The target is a lipase, a fat-hydrolyzing enzyme, from Gammaproteobacteria. Its binding site combines a largely nonpolar patch of helices and loops with more polar loops nearby.

Target sequence: MRWLTSREKYFPGVYLLFFIISLFNLSSASYASFAQRDTVIAKPKMVVLIHGLMRTSTSMFFLKYYLKKQGYEVYSYNYPSAKRTLDEHSLQLNHFLHQLIAQHPTQPLYLVTHSMGGIIARKALANLPEKQMKYIGGLIMLAPPNQGSSLAQFTLSIIPGLPYFIKPLPELSTQNKNYLHQLPVPKIKIGIIAGRYDAKVPPHSAYLEGQQPPVVVNSTHTFIMNNAEVKRLITRFIEKGTF

The starting design is a 65-residue minibinder: MTPKQIEALLRFTLGEDEPEPRRLIEKIMTKGVDPAKVWKVLEAQFENDIDPEVLIDRLDALVNS

The predicted pose of the binder on its target:
Amino acid sequence: MRWLTSREKYFPGVYLLFFIISLFNLSSASYASFAQRDTVIAKPKMVVLIHGLMRTSTSMFFLKYYLKKQGYEVYSYNYPSAKRTLDEHSLQLNHFLHQLIAQHPTQPLYLVTHSMGGIIARKALANLPEKQMKYIGGLIMLAPPNQGSSLAQFTLSIIPGLPYFIKPLPELSTQNKNYLHQLPVPKIKIGIIAGRYDAKVPPHSAYLEGQQPPVVVNSTHTFIMNNAEVKRLITRFIEKGTF
Amino acid sequence: MTPKQIEALLRFTLGEDEPEPRRLIEKIMTKGVDPAKVWKVLEAQFENDIDPEVLIDRLDALVNS
């Protein structure tokens, strides 16, 4: 794994050394009776993971694995990031969310986004019917280019024909500030996390008017979703409504 | 595409806030890898969204060919 050095940092002793050996066994019948009384099955909270430009759902794999272990029902949303505009991607995500909510009408849904995925989610949520919006527990944006990307602007300035191959590029540039500023902010709980060492979307570019400042973590842009503090902040936001 | 255009596209696509992508971009530019060959690899990424590890391996192969 050449890109994911944090993957190499497995904690020793994660294997439950203390609880595999239960010496206080009630009889099987007594234990089953108490366990059945205590097994009130609450439907899990749902989390949709939305990758960024020129990524796939595999970029969210370790975060997905972590959240599933925390007991969440996790969906990785995959989309052809470079082939459609932000508007087109937002319509497709809106449709997906509409169907997912209709199939799971009692489960709160959280969105966790990376980079461009946050912009897509903002617009998709703004177009969700109010009745369905009540099932959206929150939006957690990782390194979102809410103020645009200077790198996108520079790249577009020296390759003007590039949008033919990377359709959302103009919408992400700082030249198109009106698009991003006109984009609605959903009336839900929103958390923003930014990477201190992010060269694509510095923390000031993640700022969104009307929201708390981004929580800044010691991370780069590419692997922010794998950062240990980010994983804990996501769980805390889902359970408590804040970081 | 010019070398300057390819460098900008590589920085946009791979990012440079990690050491490995940064070193690869520098190696591509220093060795003067043909921009047309680099473009061909990147064009496939725009068409099909490729795992970053696979993209890095393909670009590294161009440098070492």

All structures here are computer models, and the binding outcomes drawn from them are predictions, not measurements. Each variant is built on the baseline, the best design so far, and is carried forward only where stated. Changes always refer to the binder.

## Variant 1: L9F/F12L

Binder L9 rests on the target's L162, while F12 sits among target L53, M54, L151, A152, T155 and L169. Upon L9F/F12L, the complex is predicted to form far less readily. No reliable pose emerges, so neither change can be singled out.

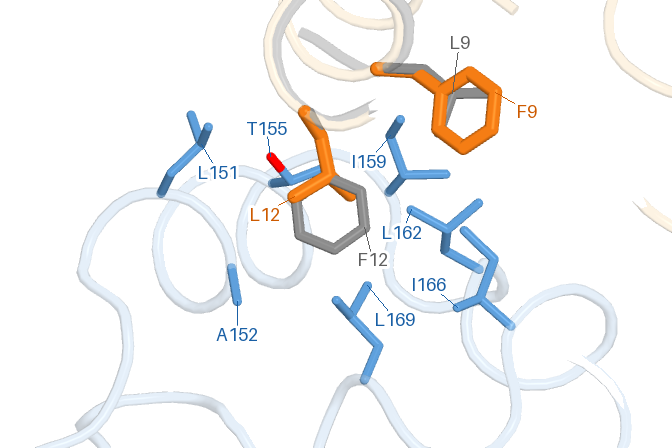
L9F/F12L near target L151, T155, L162 and L169, with old side chains gray, new ones orange and target residues blue. Here and below, any dashes link polar atoms that lie close in one sampled model; the text goes by what most predictions agree on, which may be fewer bonds.

## Variant 2: D17E/E18D/I50F

Binder D17 hydrogen-bonds to the backbone of target A199 and H221, E18 bonds to T220, and I50 grazes M54. If D17E/E18D/I50F is introduced, the predicted verdict is little change. Both acids keep most of their contacts, and F50 only skims the target.

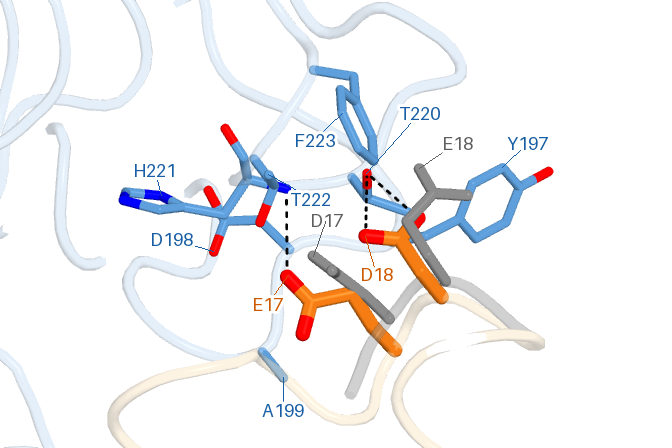
D17E/E18D beside target A199, T220, H221 and F223.

## Variant 3: I56L

Binder I56 leans on target W3. When I56L is applied, modeled binding should persist about unchanged. L56 finds no lasting partner, suggesting that the W3 contact is dispensable.

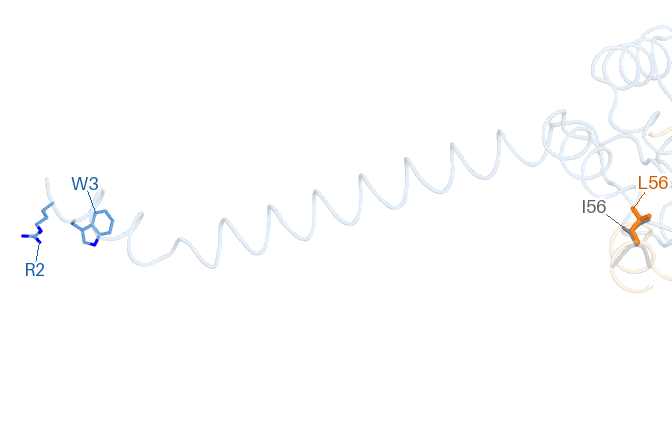
I56L beside target R2 and W3.

## Variant 4: F12M

Binder F12, in the first helix, fills the target's nonpolar pocket around L151 and L169. In simulations, F12M is predicted to bind less favorably than the baseline, with no dependable pose. Methionine is also hydrophobic, so the pocket probably needs phenylalanine's flat, rigid shape.

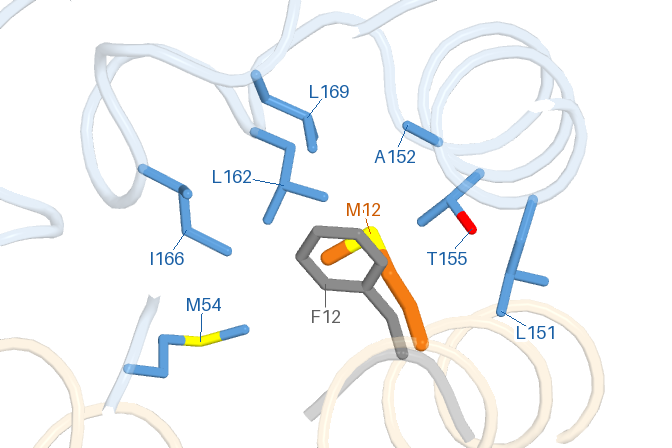
F12M among target M54, L151, T155 and L169.

## Variant 5: E18D/E53D

Binder E18 touches target T220 and F223, and E53 brushes the target's M1. The predicted affinity of E18D/E53D comes out about even. D18 adds a hydrogen bond to target T222 and D53 settles against M1, without evident benefit.

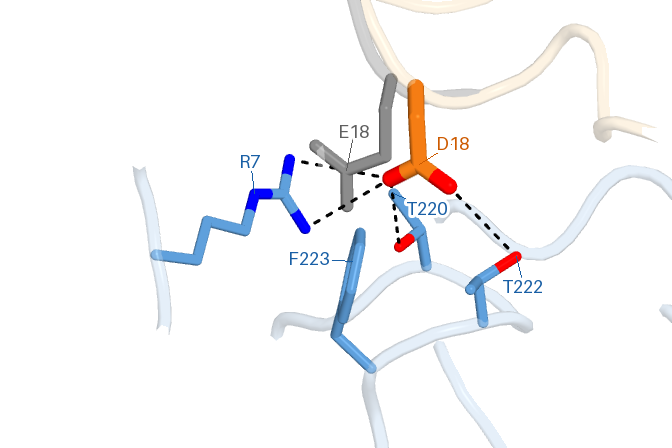
E18D beside target T220, T222 and F223.

## Variant 6: R11I/E43R/F46I

Binder R11 grazes target L151 and K200, E43 grazes F165, and F46 lies against M54, F165 and I166. R11I/E43R/F46I is a stronger predicted binder and becomes the baseline. R43 now lies on target F165, I46 keeps its predecessor's partners, and I11 stays marginal. Arginine's tendency to stack on aromatic rings may help, as may removing a positive charge near target K200, but the changes are not tested separately.

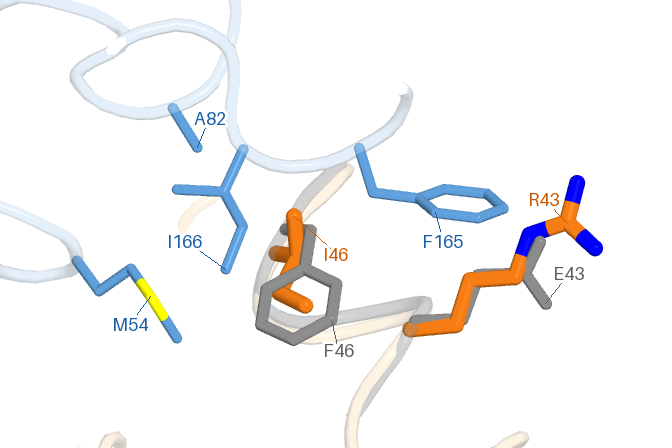
E43R/F46I beside target M54, F165 and I166.

## Variant 7: E18K/W39D/D57Q

Binder E18 bonds to target T220, W39 covers F165, and D57 now has no stable partner. Upon E18K/W39D/D57Q, the modeled complex forms far less readily. K18 loses the hydrogen bond, and neither D39 nor Q57 holds the target. Trading a large ring for a charge beside target F165 is a plausible cause, though not an isolated one.

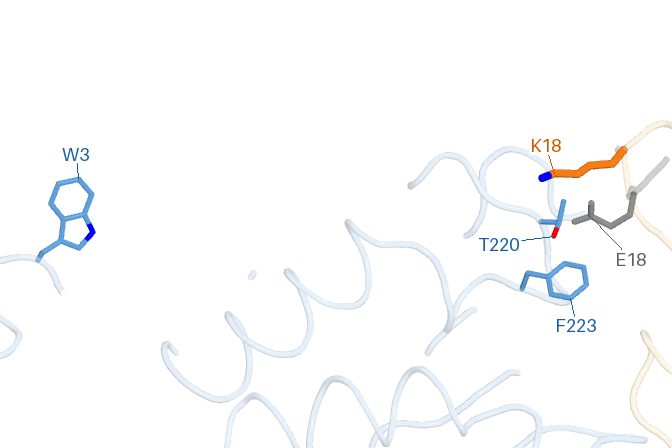
E18K near target W3, T220 and F223.

## Variant 8: Q5F/F12Y/D57Y

Binder Q5 hydrogen-bonds to the backbone of target I158, F12 occupies the pocket, and D57 is free. With Q5F/F12Y/D57Y, the predicted verdict is severe impairment, and no trustworthy pose results. Phenylalanine cannot make glutamine's side-chain bond, and tyrosine brings a hydroxyl to a greasy pocket; either could be costly.

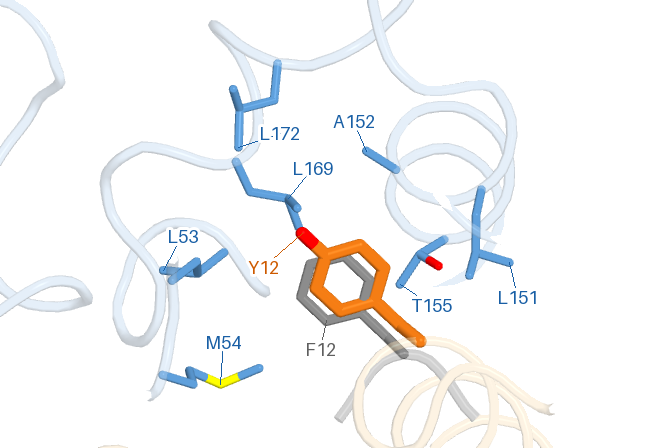
F12Y among target L53, M54, L151 and L169.

## Variant 9: F12L/D17A/E18M

Binder F12 fills the pocket, while D17 and E18 bond to the target's A199, H221 and T220. When F12L/D17A/E18M is applied, predicted binding weakens. L12 retains only target L151, T155 and L169, and both loop residues lose their bonds. Two neighboring footholds loosen together, which probably explains the decline.

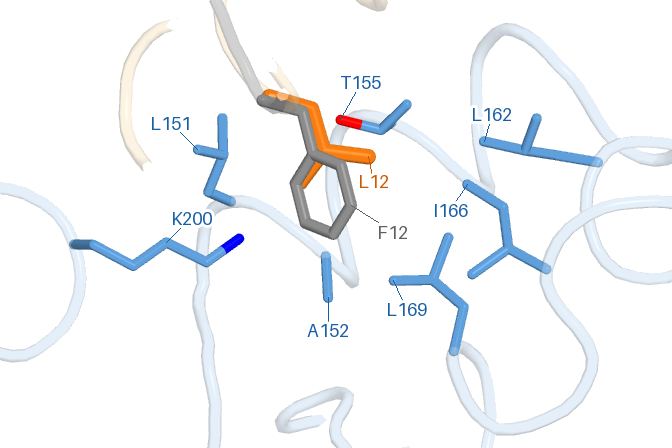
F12L among target L151, T155 and L169.

## Variant 10: F12W/E18K

Binder F12 reaches target L53 and M54 on one side of its pocket, and E18 bonds to T220. In simulations, F12W/E18K is predicted to bind less favorably than the baseline. W12 keeps the target's helical side but loses L53 and M54, and K18 makes no hydrogen bond. Tryptophan may be too bulky to seat properly, although E18K could contribute.

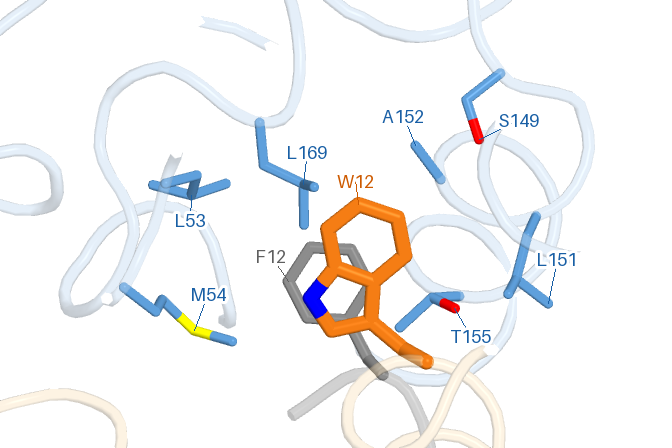
F12W among target L53, M54, L151 and L169.

## Variant 11: Q5L/D17Q/D51F

Binder Q5, D17 and D51 hydrogen-bond to target I158, A199/H221 and T56, respectively. The predicted affinity of Q5L/D17Q/D51F comes out far behind. No convincing pose remains to inspect, but disturbing three polar attachments at once may be too much.

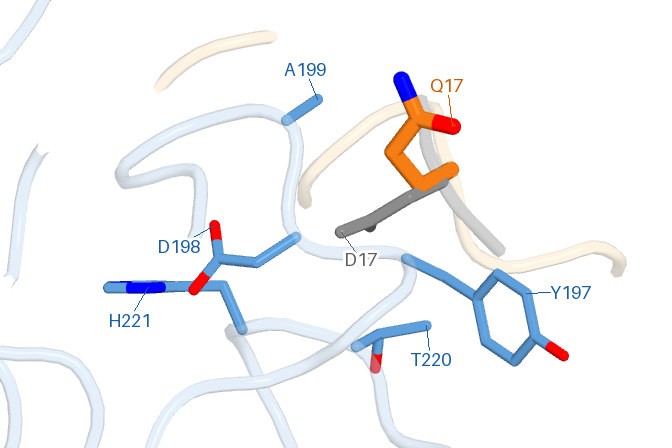
D17Q near target D198, A199 and H221.

## Variant 12: D17Y/D51E

Binder D17 bonds to the target backbone, close to the like-charged D198, and D51 bonds to T56. D17Y/D51E is predicted to be about as effective a binder as the baseline. Y17 merely brushes target Y197, while E51 keeps T56 and forms a salt bridge with R55. That gain, and relief of the charge repulsion, may offset the lost bonds.

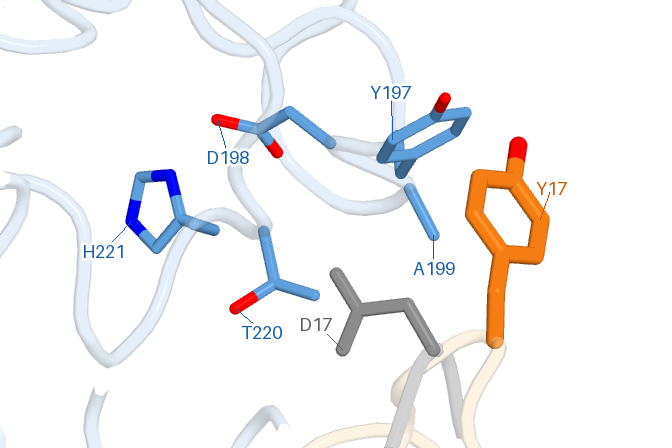
D17Y near target Y197, D198 and A199.

## Variant 13: E18R/R43Q/D57L

Binder E18 touches target T220 and F223, R43 lies on F165, and D57 is unengaged. Upon E18R/R43Q/D57L, the modeled complex forms about as readily. R18 keeps both neighbors without the hydrogen bond, Q43 scarcely reaches F165, and L57 stays free. Neither old side chain at 18 or 43 looks essential, though new salt bridges from binder D51 and E53 to target R55 may compensate.

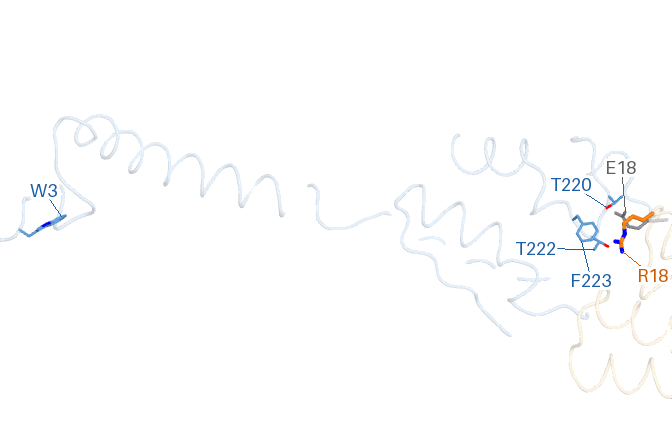
E18R beside target T220 and F223.

## Variant 14: Q45L

Binder Q45, in the third helix, hydrogen-bonds to the backbone of target M54. If Q45L is introduced, the predicted verdict is improvement, and it joins the baseline. L45 nestles against M54, and binder D49 gains a salt bridge to target K83. Nonpolar packing on methionine appears to be worth more than the hydrogen bond.

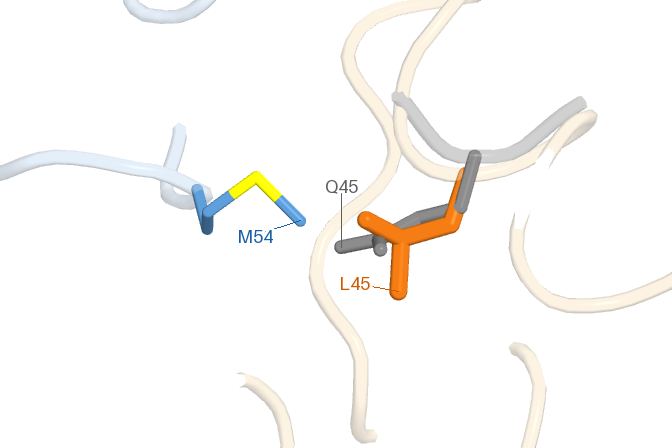
Q45L beside target M54.

## Variant 15: K4W/D17I

Binder K4 skims target I158, and D17 bonds to A199 and H221. When K4W/D17I is applied, modeled binding weakens. W4 meets target F154 and I158, but the pose shifts, I17 makes only glancing contacts, and binder E18 leaves T220 and F223. The added packing apparently cannot repay the displaced loop.

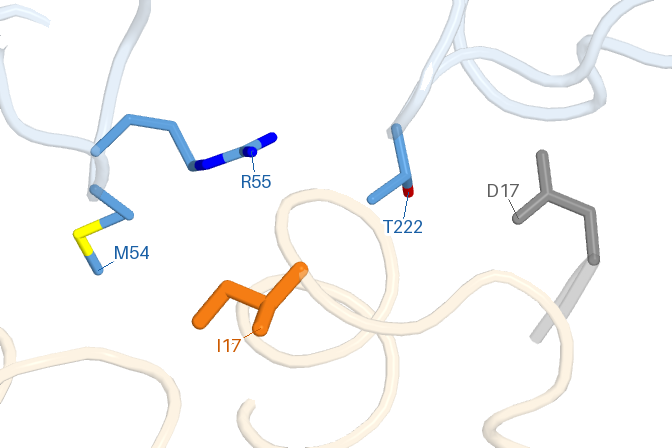
D17I near target M54, R55 and T222, with the old binder laid onto the new pose.

## Variant 16: E18D

Binder E18 bonds to target T220 and rests on F223. In simulations, E18D is predicted to bind about as favorably as the baseline. D18 keeps both interactions, so either length of acid seems to suit this position.

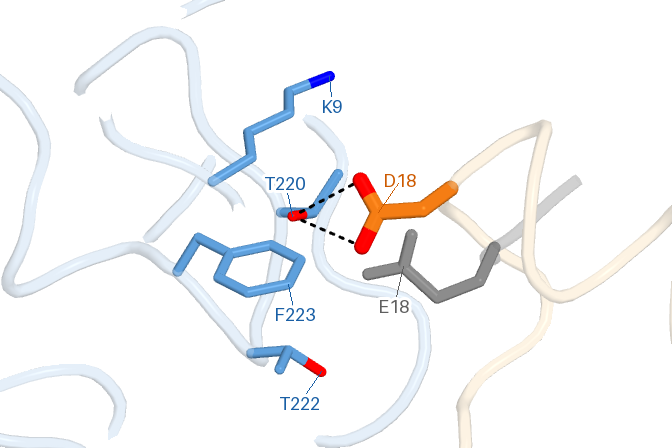
E18D beside target T220, T222 and F223.

## Variant 17: P21N/P52L

Binder P21 has no consistent partner, and P52, in the fourth helix, touches target R55. The predicted affinity of P21N/P52L comes out ahead, making it the baseline. N21 stays free and L52 keeps R55. Binder T13 gains a backbone bond to target K200, while D49 loses K83. These contacts do not clearly explain the gain; replacing prolines may let the helices settle differently.

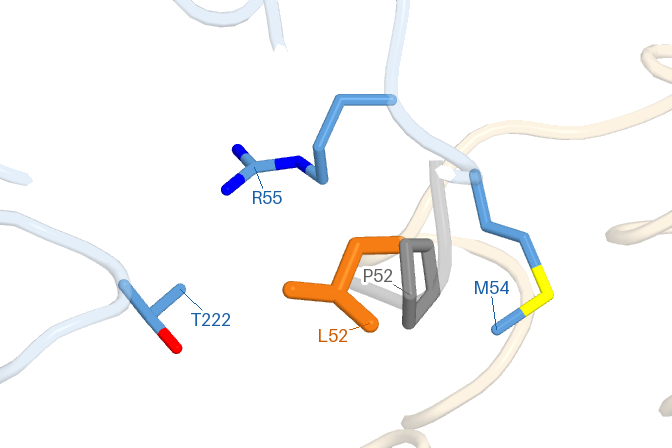
P52L near target M54, R55 and T222.

## Variant 18: E20G

Binder E20, in the second helix, makes no lasting target contact. E20G is predicted to be a roughly equally effective binder. G20 makes no contact either, consistent with a position outside the interface.

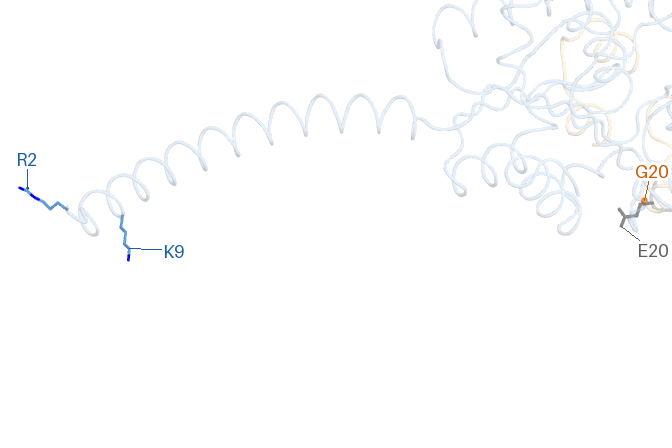
E20G near target R2 and K9.

## What the predictions favor

The best design is variant 17, which carries R11I/P21N/E43R/Q45L/F46I/P52L. It is predicted to bind far better than the start, with a confidently modeled interface.

Final sequence: MTPKQIEALLIFTLGEDEPENRRLIEKIMTKGVDPAKVWKVLRALIENDIDLEVLIDRLDALVNS

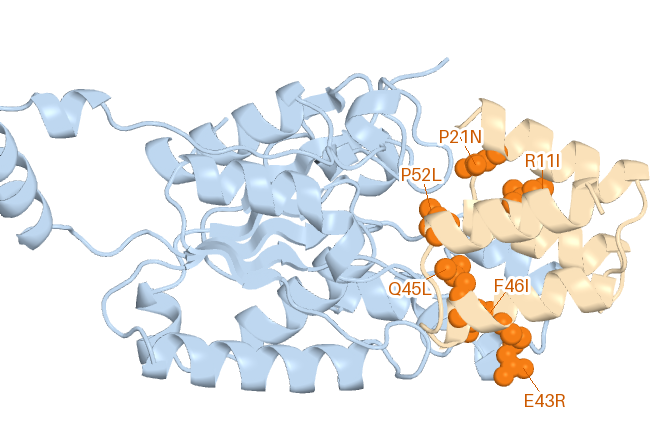
The final complex, with the target pale blue, the binder pale orange and side chains that differ from the start as orange spheres.

The predictions favor phenylalanine at binder position 12, in the pocket lined by target L53, M54, L151 and L169. Every variant replacing it fares worse, although only methionine is tested alone. They also favor nonpolar cover around that pocket: L45 on target M54, the one gain traced to a single change, along with L9 on L162, I46 on F165 and I166, and W39 on F165. Binder L52 on target R55 belongs to a favorable pair of changes.

At the edges, the models support keeping binder Q5 bonded to the backbone of target I158, and an acid at 17 for the backbone around A199 and H221, though tyrosine is tolerated there alongside D51E. Binder position 18 accepts either acid, or arginine in combination, and positions 20 and 56 appear permissive. The changes to avoid are reshaping F12 and, on the evidence of combined changes only, putting an acid in place of W39 or removing several hydrogen-bonding side chains at once.